User: The target is a bacterial ferrous iron transporter FeoA-like domain-containing protein, with this sequence: MVLLMVERECDNQSISLASLPVGARARIKRVEGGRQLLRRLISLGLPLGAEISVLQQRGRGVVVANGGIRVALGSGIADKLMMAPLDAD

The starting binder is a nanobody: QVQLQESGGGLVQAGGSLRLSCAASERISSIYAIGWYRQAPGKEREFVATIWRSGTTDYADSVKGRFTISRDNAKNTVYLQMNSLKPEDTAVYYCAAVLPLGGRWSKYWGQGTQVTVSS

Predicted structure:
Amino acid sequence: MVLLMVERECDNQSISLASLPVGARARIKRVEGGRQLLRRLISLGLPLGAEISVLQQRGRGVVVANGGIRVALGSGIADKLMMAPLDAD
Amino acid sequence: QVQLQESGGGLVQAGGSLRLSCAASERISSIYAIGWYRQAPGKEREFVATIWRSGTTDYADSVKGRFTISRDNAKNTVYLQMNSLKPEDTAVYYCAAVLPLGGRWSKYWGQGTQVTVSS
């Protein structure tokens, strides 16, 4: 069935954090920006595999929650966090 | 590419109502999330409401109870019903859609429609 070959819903590519709608829950799948950015994100409580919620989008930035901790990220960083949406069909 | 076209904006007195429409070039049943955003002069664009593919909705606290997002799959259109309008609701309202297209996730924006609420 062609539909099954086109539907990679659970295997779809990740989406940047900057593109997720407010209210989305997602897991950090990949960081585009090298190991320096990854280390910075770990220090902010945002390691690979972390589950986050998008709380706000303001201009070019995003505010996320991880376990009750809120982190504000500029668009440059938000564009480089590739997310796996948790409730994607 | 997904094209989004907003309509329904205008001038209305405080306490009045407007209904915005967002017509999409792709089937809205395949769109992961469609939402409304707004930007007032001199301010950053802010979230207003989202309708998810599942039919679930989310609203900004400032509009809860006054605004309702809905969709009509047959007309391929998402609506924002805005009631009890306040001067603070004055802004350009934008529709945005997030969906996987050609195996890639993308976000598309409309051109916006002006809403002006007079006191």

Where does it sit?

Advisor: The structures and binding effects described here, however plausible, are all computed rather than measured. Residues are numbered sequentially along each chain, not by an antibody scheme.

The nanobody covers the target's stretch from Ser19 to Ala24, using framework Phe47, Trp52 of CDR2, and Val98 and Lys107 of CDR3. Its Trp105 lies against target Gln13, Ile15 and Pro85, while its Tyr32 and Arg53 meet the target's C-terminal end. Framework Glu44 reaches a target loop at Gly59.

User: What does Trp105→Phe do?

Advisor: Binder Trp105 hydrogen-bonds to the backbone of target Gln13 and rests against Gln13, Ile15 and Pro85. With Phe, the candidate ranks worse than the start. It has no reliable placement on the target, so its contacts are unknown. Perhaps the smaller, rigid ring fits this surface less well.

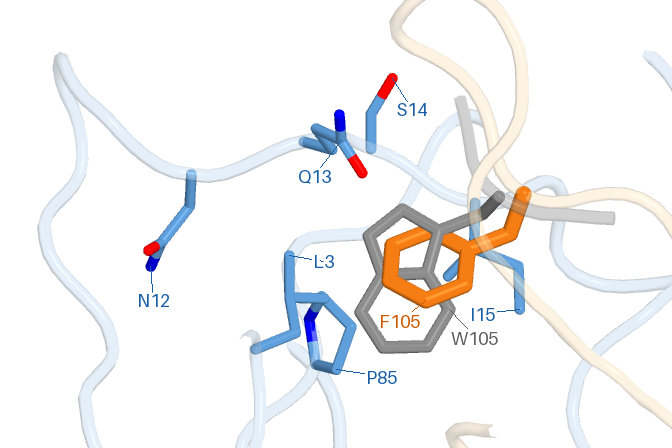
Trp105→Phe near target Gln13, Ile15 and Pro85, with the old side chain gray, the new one orange and target residues blue. Throughout, dashed lines are the polar contacts of just the one model drawn; the discussion ignores those that don't recur across predictions.

User: And Trp105→Asn?

Advisor: This removes the same ring from target Gln13, Ile15 and Pro85, and computed binding goes down. The pose is uncertain, but a short polar amide is probably poor cover for the nonpolar Ile15 and Pro85.

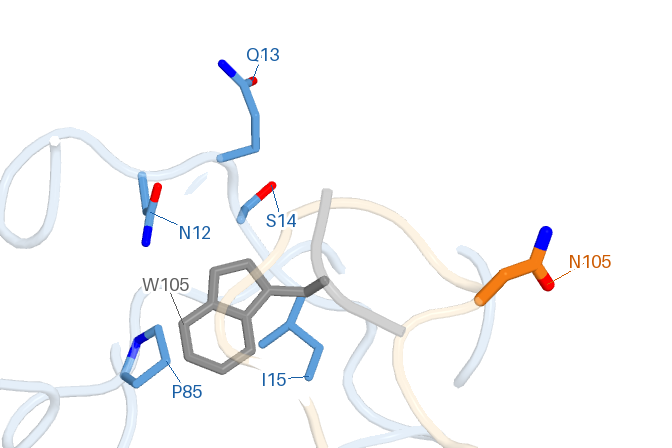
Trp105→Asn laid onto the earlier design's pose, beside target Gln13, Ile15 and Pro85.

User: What about Arg53→Lys together with Trp105→Gly?

Advisor: Binder Arg53, in CDR2, forms a salt bridge with target Asp89, while Trp105 covers the target's Ile15 patch. The pair comes out behind in the prediction, with no dependable structure. Glycine would leave that patch bare, though either change could be responsible.

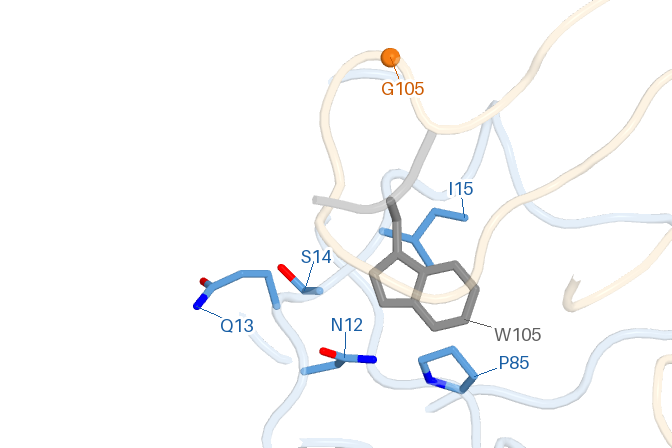
Trp105→Gly laid onto the earlier design's pose, with target Gln13, Ile15 and Pro85.

User: How does Val98→Met fare?

Advisor: Val98, near the beginning of CDR3, sits against target Pro21. The candidate ranks far worse. Where the methionine would lie is unresolved, but its longer chain may crowd a space that suits compact valine.

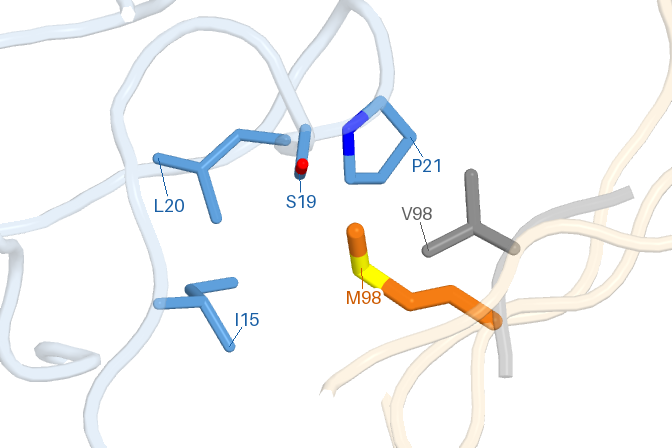
Val98→Met beside target Ser19, Leu20 and Pro21.

User: Suppose Tyr32→Gly is combined with Arg53→Tyr.

Advisor: Tyr32 of CDR1 leans on target Pro85 and Ala88, and binder Arg53 pairs with target Asp89. Together these changes are expected to hurt. No clear binding arrangement emerges. Losing the ring at one position or the charge at the other could each matter, and their effects cannot be separated.

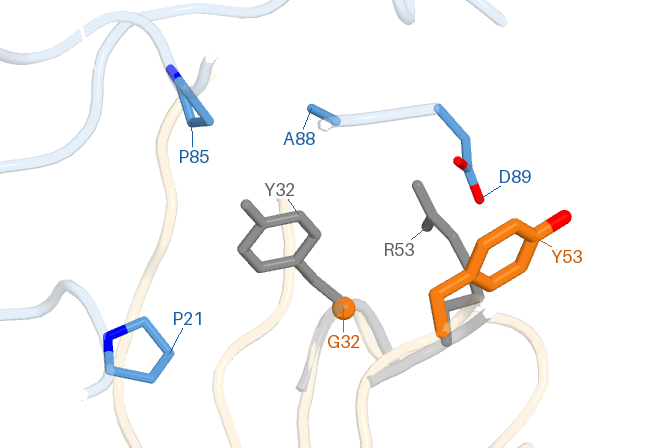
Tyr32→Gly and Arg53→Tyr laid onto the earlier design's pose, near target Pro85, Ala88 and Asp89.

User: What happens with Trp105→Met?

Advisor: The ring against target Gln13, Ile15 and Pro85 is again replaced, and computed binding stays about the same. Met105 touches target Ile15, and its backbone hydrogen-bonds to that of target Ser14. A flexible nonpolar chain may adapt to the patch in a way that rigid Phe and polar Asn cannot. The start remains the best design so far.

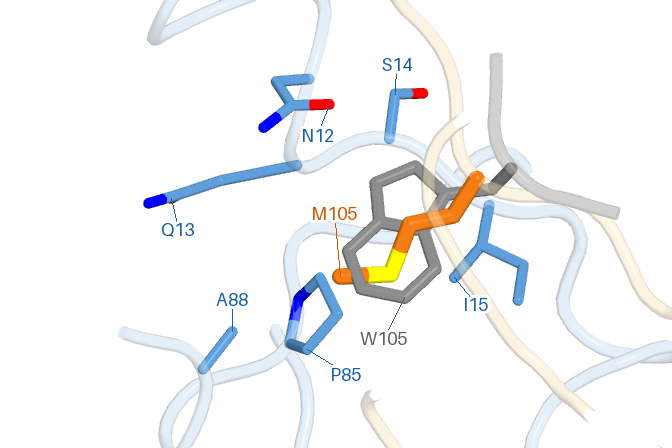
Trp105→Met with target Gln13, Ser14, Ile15 and Pro85.

User: And Lys107→His?

Advisor: Lys107 in CDR3 lies along target Ser19. Histidine there is predicted to destabilize the complex greatly. Its contacts cannot be assigned, but a shorter, mostly neutral ring may lack the reach or the charge that lysine supplies.

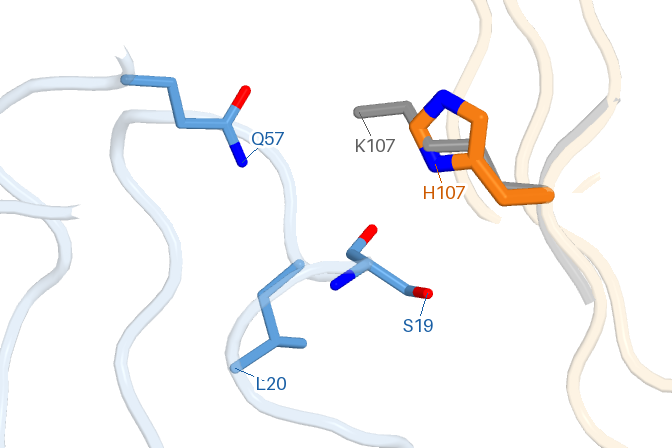
Lys107→His laid onto the earlier design's pose, near target Ser19, Leu20 and Gln57.

User: What of Ala33→Met with Gly103→Asn?

Advisor: Ala33 in CDR1 only grazes target Pro21, as Gly103 in CDR3 does target Gln13. This candidate comes out far behind in the prediction and cannot be placed with confidence. Methionine might be too bulky beside the proline, or asparagine might restrict CDR3. Light contact does not necessarily mean spare room.

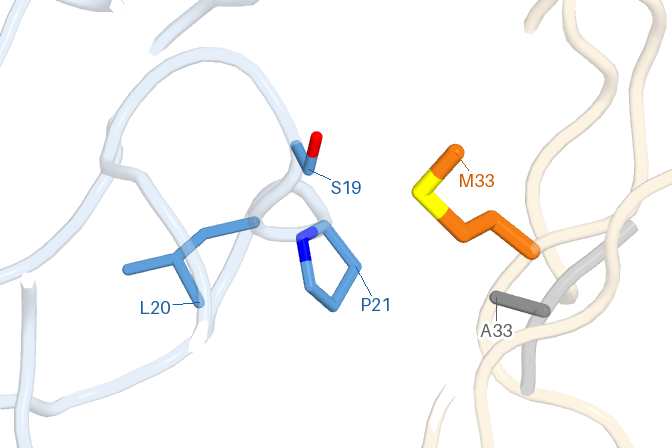
Ala33→Met beside target Ser19, Leu20 and Pro21.

User: How about Trp52→Asp plus Pro100→His?

Advisor: Binder Trp52 covers target Pro21, Gly23 and Ala24, whereas Pro100 in CDR3 has no lasting contact with the target. Computed binding drops sharply, and the geometry is unclear. A charge on that nonpolar surface is a plausible cause, but removing the proline could also reshape CDR3.

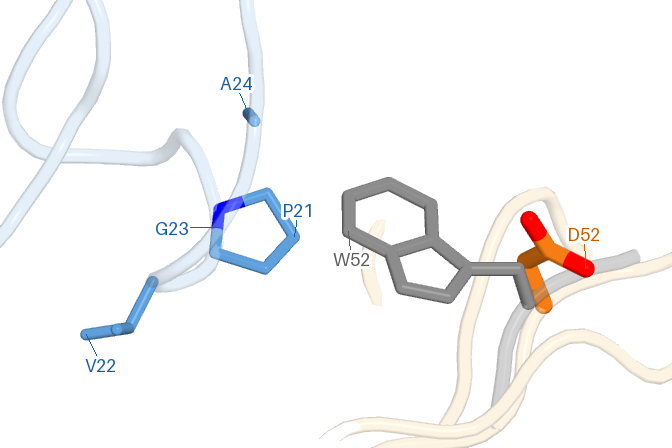
Trp52→Asp laid onto the earlier design's pose, over target Pro21, Gly23 and Ala24.

User: What does Tyr32→Arg give?

Advisor: The binder's tyrosine rests on target Pro85 and Ala88, and replacing it is expected to hurt. There is no trustworthy pose to inspect. Although target Asp87 and Asp89 are nearby, a positive charge apparently does not make up for a ring against proline.

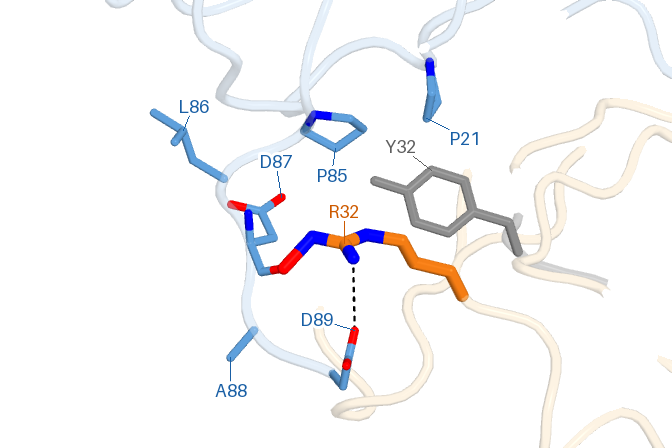
Tyr32→Arg near target Pro85, Asp87, Ala88 and Asp89.

User: And Trp52→Phe?

Advisor: Binder Trp52 lies across target Pro21, Gly23 and Ala24. This candidate ranks better and becomes the best design so far. Phe52 keeps those contacts, binder Thr50 now meets target Pro21, and the salt bridge from binder Arg53 to target Asp89 is lost. The smaller ring may let CDR2 settle more closely while still covering the nonpolar surface.

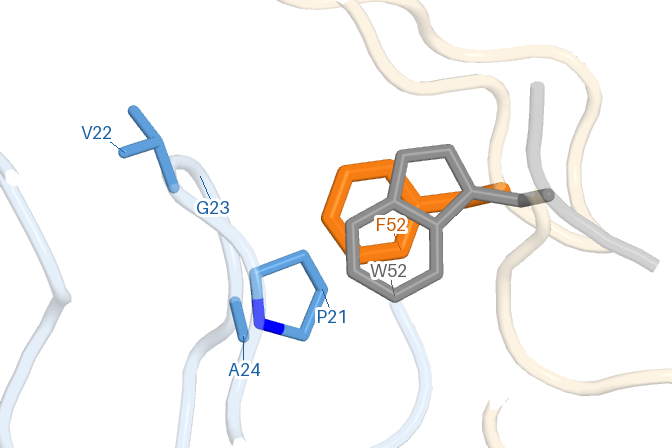
Trp52→Phe against target Pro21, Gly23 and Ala24.

User: With Phe52 carried forward, what does Asp58→Ser do?

Advisor: Asp58, at the end of CDR2, touches target Val22. Computed binding goes up with serine, which hydrogen-bonds to the backbone of Val22. The likely benefit is trading a carboxylate, costly to bury beside valine, for a small neutral group able to donate a hydrogen bond. Ser58 joins Phe52 in the best design so far.

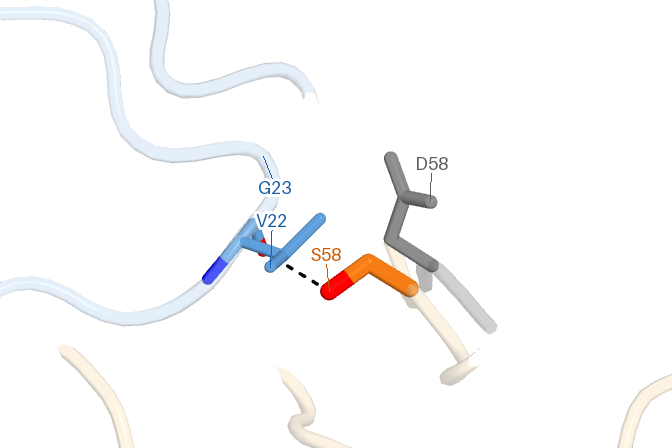
Asp58→Ser beside target Val22 and Gly23.

User: What about Phe52→Asp on that design?

Advisor: The binder's phenyl ring covers target Pro21, Gly23 and Ala24. With aspartate the candidate ranks far worse, and no convincing pose is found. Here the change stands alone, so it needs no help from a CDR3 change to do harm. Presumably it both uncovers the patch and brings in a charge with no close partner.

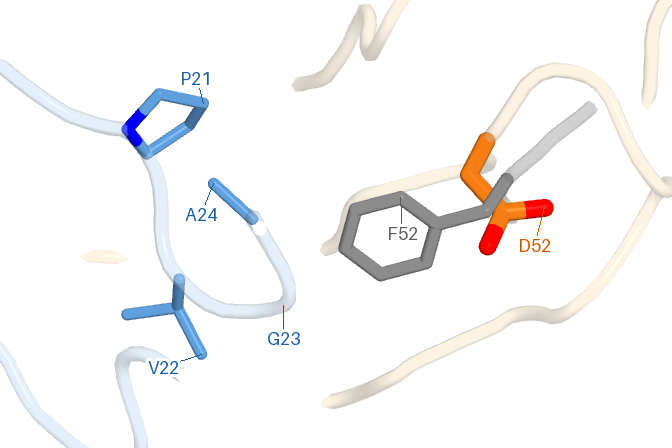
Phe52→Asp with target Pro21, Gly23 and Ala24.

User: How does Gly103→Tyr compare?

Advisor: Binder Gly103 just brushes target Asn12 and Gln13. The candidate comes out about level in the prediction, so glycine stays. Tyr103 lies against target Asn12, and binder Glu44 gains a hydrogen bond to the backbone of target Arg60. The added contacts bring no evident benefit, perhaps because they are at the rim of the interface.

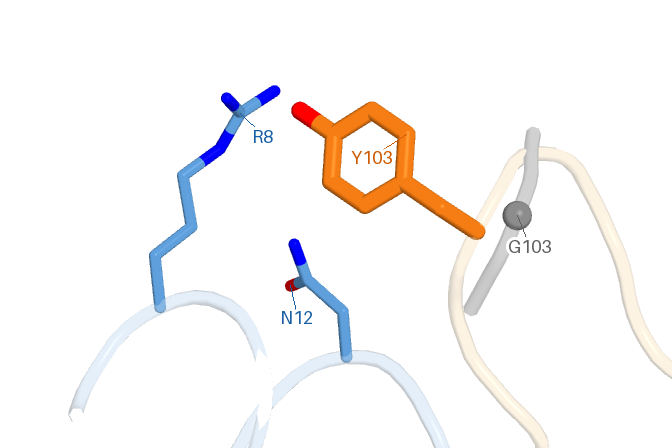
Gly103→Tyr near target Arg8 and Asn12.

User: And Thr50→Phe with Ser106→Gly?

Advisor: Thr50 in CDR2 contacts target Pro21, while Ser106 in CDR3 scarcely reaches target Ile15. The pair is predicted to stabilize the complex, and both enter the best design so far. Phe50 rests on Pro21, and Gly106 still only skims Ile15. Elsewhere, binder Tyr32 gains contact with target Leu86, and framework Tyr37 hydrogen-bonds to target Gln57. An aromatic face may suit the proline ring, or glycine may let CDR3 relax, but neither change can be credited alone.

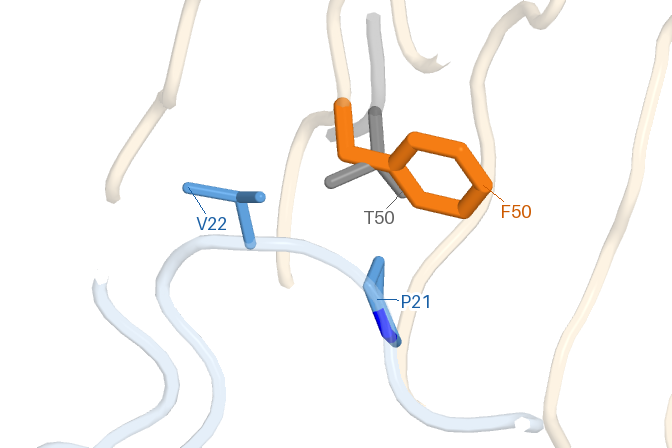
Thr50→Phe beside target Pro21 and Val22.

User: What follows from Tyr32→Lys?

Advisor: In this design, binder Tyr32 hydrogen-bonds to the backbones of target Arg25 and Leu86 and lies against Pro85 and Leu86. Lysine is expected to hurt badly. Its placement is uncertain, but as with arginine, a flexible charged chain seems a poor substitute for a flat ring tipped with a hydroxyl.

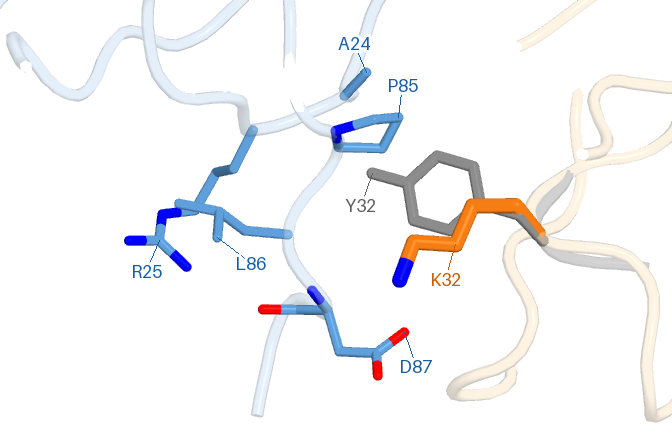
Tyr32→Lys laid onto the earlier design's pose, near target Arg25, Pro85 and Leu86.

User: And Ser58→Thr?

Advisor: Binder Ser58 touches target Val22 and hydrogen-bonds to its backbone. Computed binding is essentially unchanged, and serine is kept. Threonine makes the same contacts, which suggests that the shared hydroxyl matters and the extra methyl adds little.

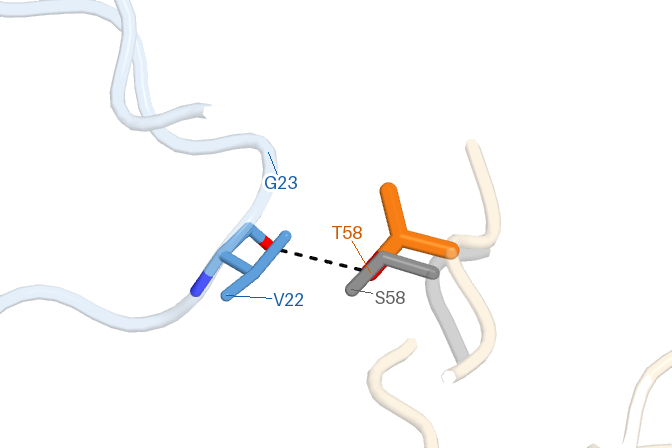
Ser58→Thr next to target Val22 and Gly23.

User: What does Phe52→Arg do?

Advisor: It takes the binder's ring off target Pro21, Gly23 and Ala24, and the candidate falls far behind in the prediction. Arg52 hydrogen-bonds to the backbone of target Gly23 and forms a salt bridge with target Asp87. Binder Tyr32 loses its hold on target Arg25 and Leu86, touching Pro21 and Asp87 instead, and binder Ala33 also meets Pro21. The new polar bonds probably cannot repay the lost aromatic cover and the disturbed tyrosine.

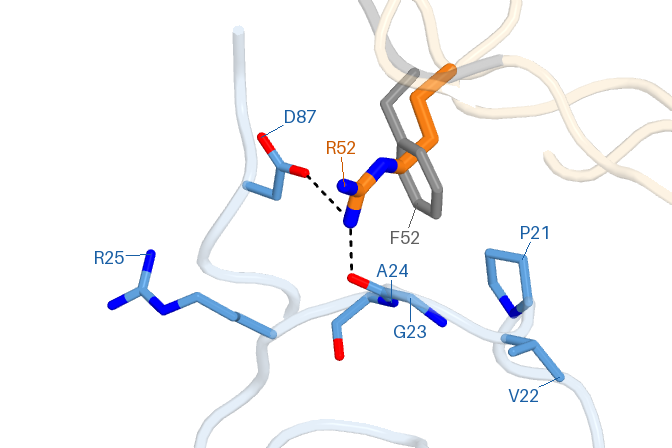
Phe52→Arg with target Pro21, Gly23, Ala24 and Asp87.

User: How about Gly103→Arg with Trp105→Tyr?

Advisor: Binder Gly103 makes glancing contact with target Asn12 and Gln13, and Trp105 spans target Gln13, Ser14, Ile15 and Pro85. This candidate ranks worse. Arg103 only grazes target Asn12 through Ser14, while Tyr105 keeps the tryptophan's partners and adds a backbone-to-backbone hydrogen bond with Ser14. These contacts do not explain the decline, and either change could cause it.

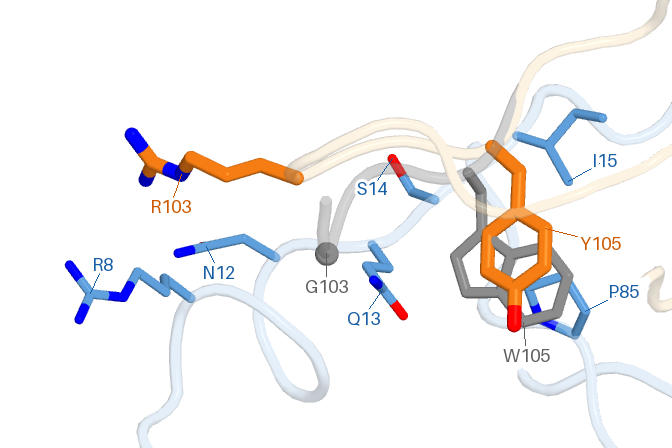
Gly103→Arg and Trp105→Tyr near target Asn12, Gln13, Ser14, Ile15 and Pro85.

User: Which design is best overall?

Advisor: The one carrying Thr50→Phe, Trp52→Phe, Asp58→Ser and Ser106→Gly. It ranks far better than the start, and its predicted interface is moderately confident. Its sequence is: QVQLQESGGGLVQAGGSLRLSCAASERISSIYAIGWYRQAPGKEREFVAFIFRSGTTSYADSVKGRFTISRDNAKNTVYLQMNSLKPEDTAVYYCAAVLPLGGRWGKYWGQGTQVTVSS

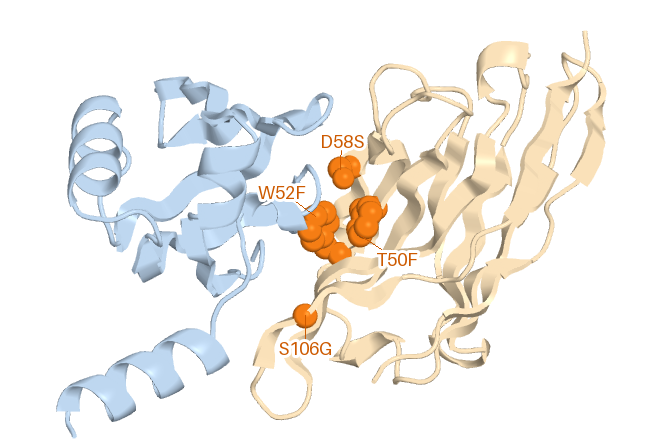
The whole final complex, with the target pale blue, the binder pale orange and side chains that differ from the start as orange spheres.

User: What does this target want from a binder?

Advisor: The predictions favor uncharged, closely fitting cover over target Pro21 through Ala24. At binder position 52, Phe ranks above Trp, and both Asp and Arg rank far below Phe. Binder Phe47 and Phe50 extend that cover over target Val22 and Pro21, although the support for Phe50 comes only in company with Gly106. Position 58 favors a small hydroxyl side chain, Ser or Thr, that reaches the backbone of target Val22.

Around this center, binder position 32 favors Tyr over Arg or Lys, lying on target Pro85 and Leu86 and bonding to the target backbone. Position 105 accepts Trp or Met against target Ile15, while Phe and Asn rank lower. Compact Val98 beside target Pro21 and long Lys107 beside target Ser19 are strongly preferred to Met and His, respectively.

The predictions argue against placing charge on the central patch, lengthening the side chain at position 98, or trading the rings at 32 and 52 for positive residues just because the target's tail is acidic. An added hydrogen bond or salt bridge is not enough by itself to raise computed binding.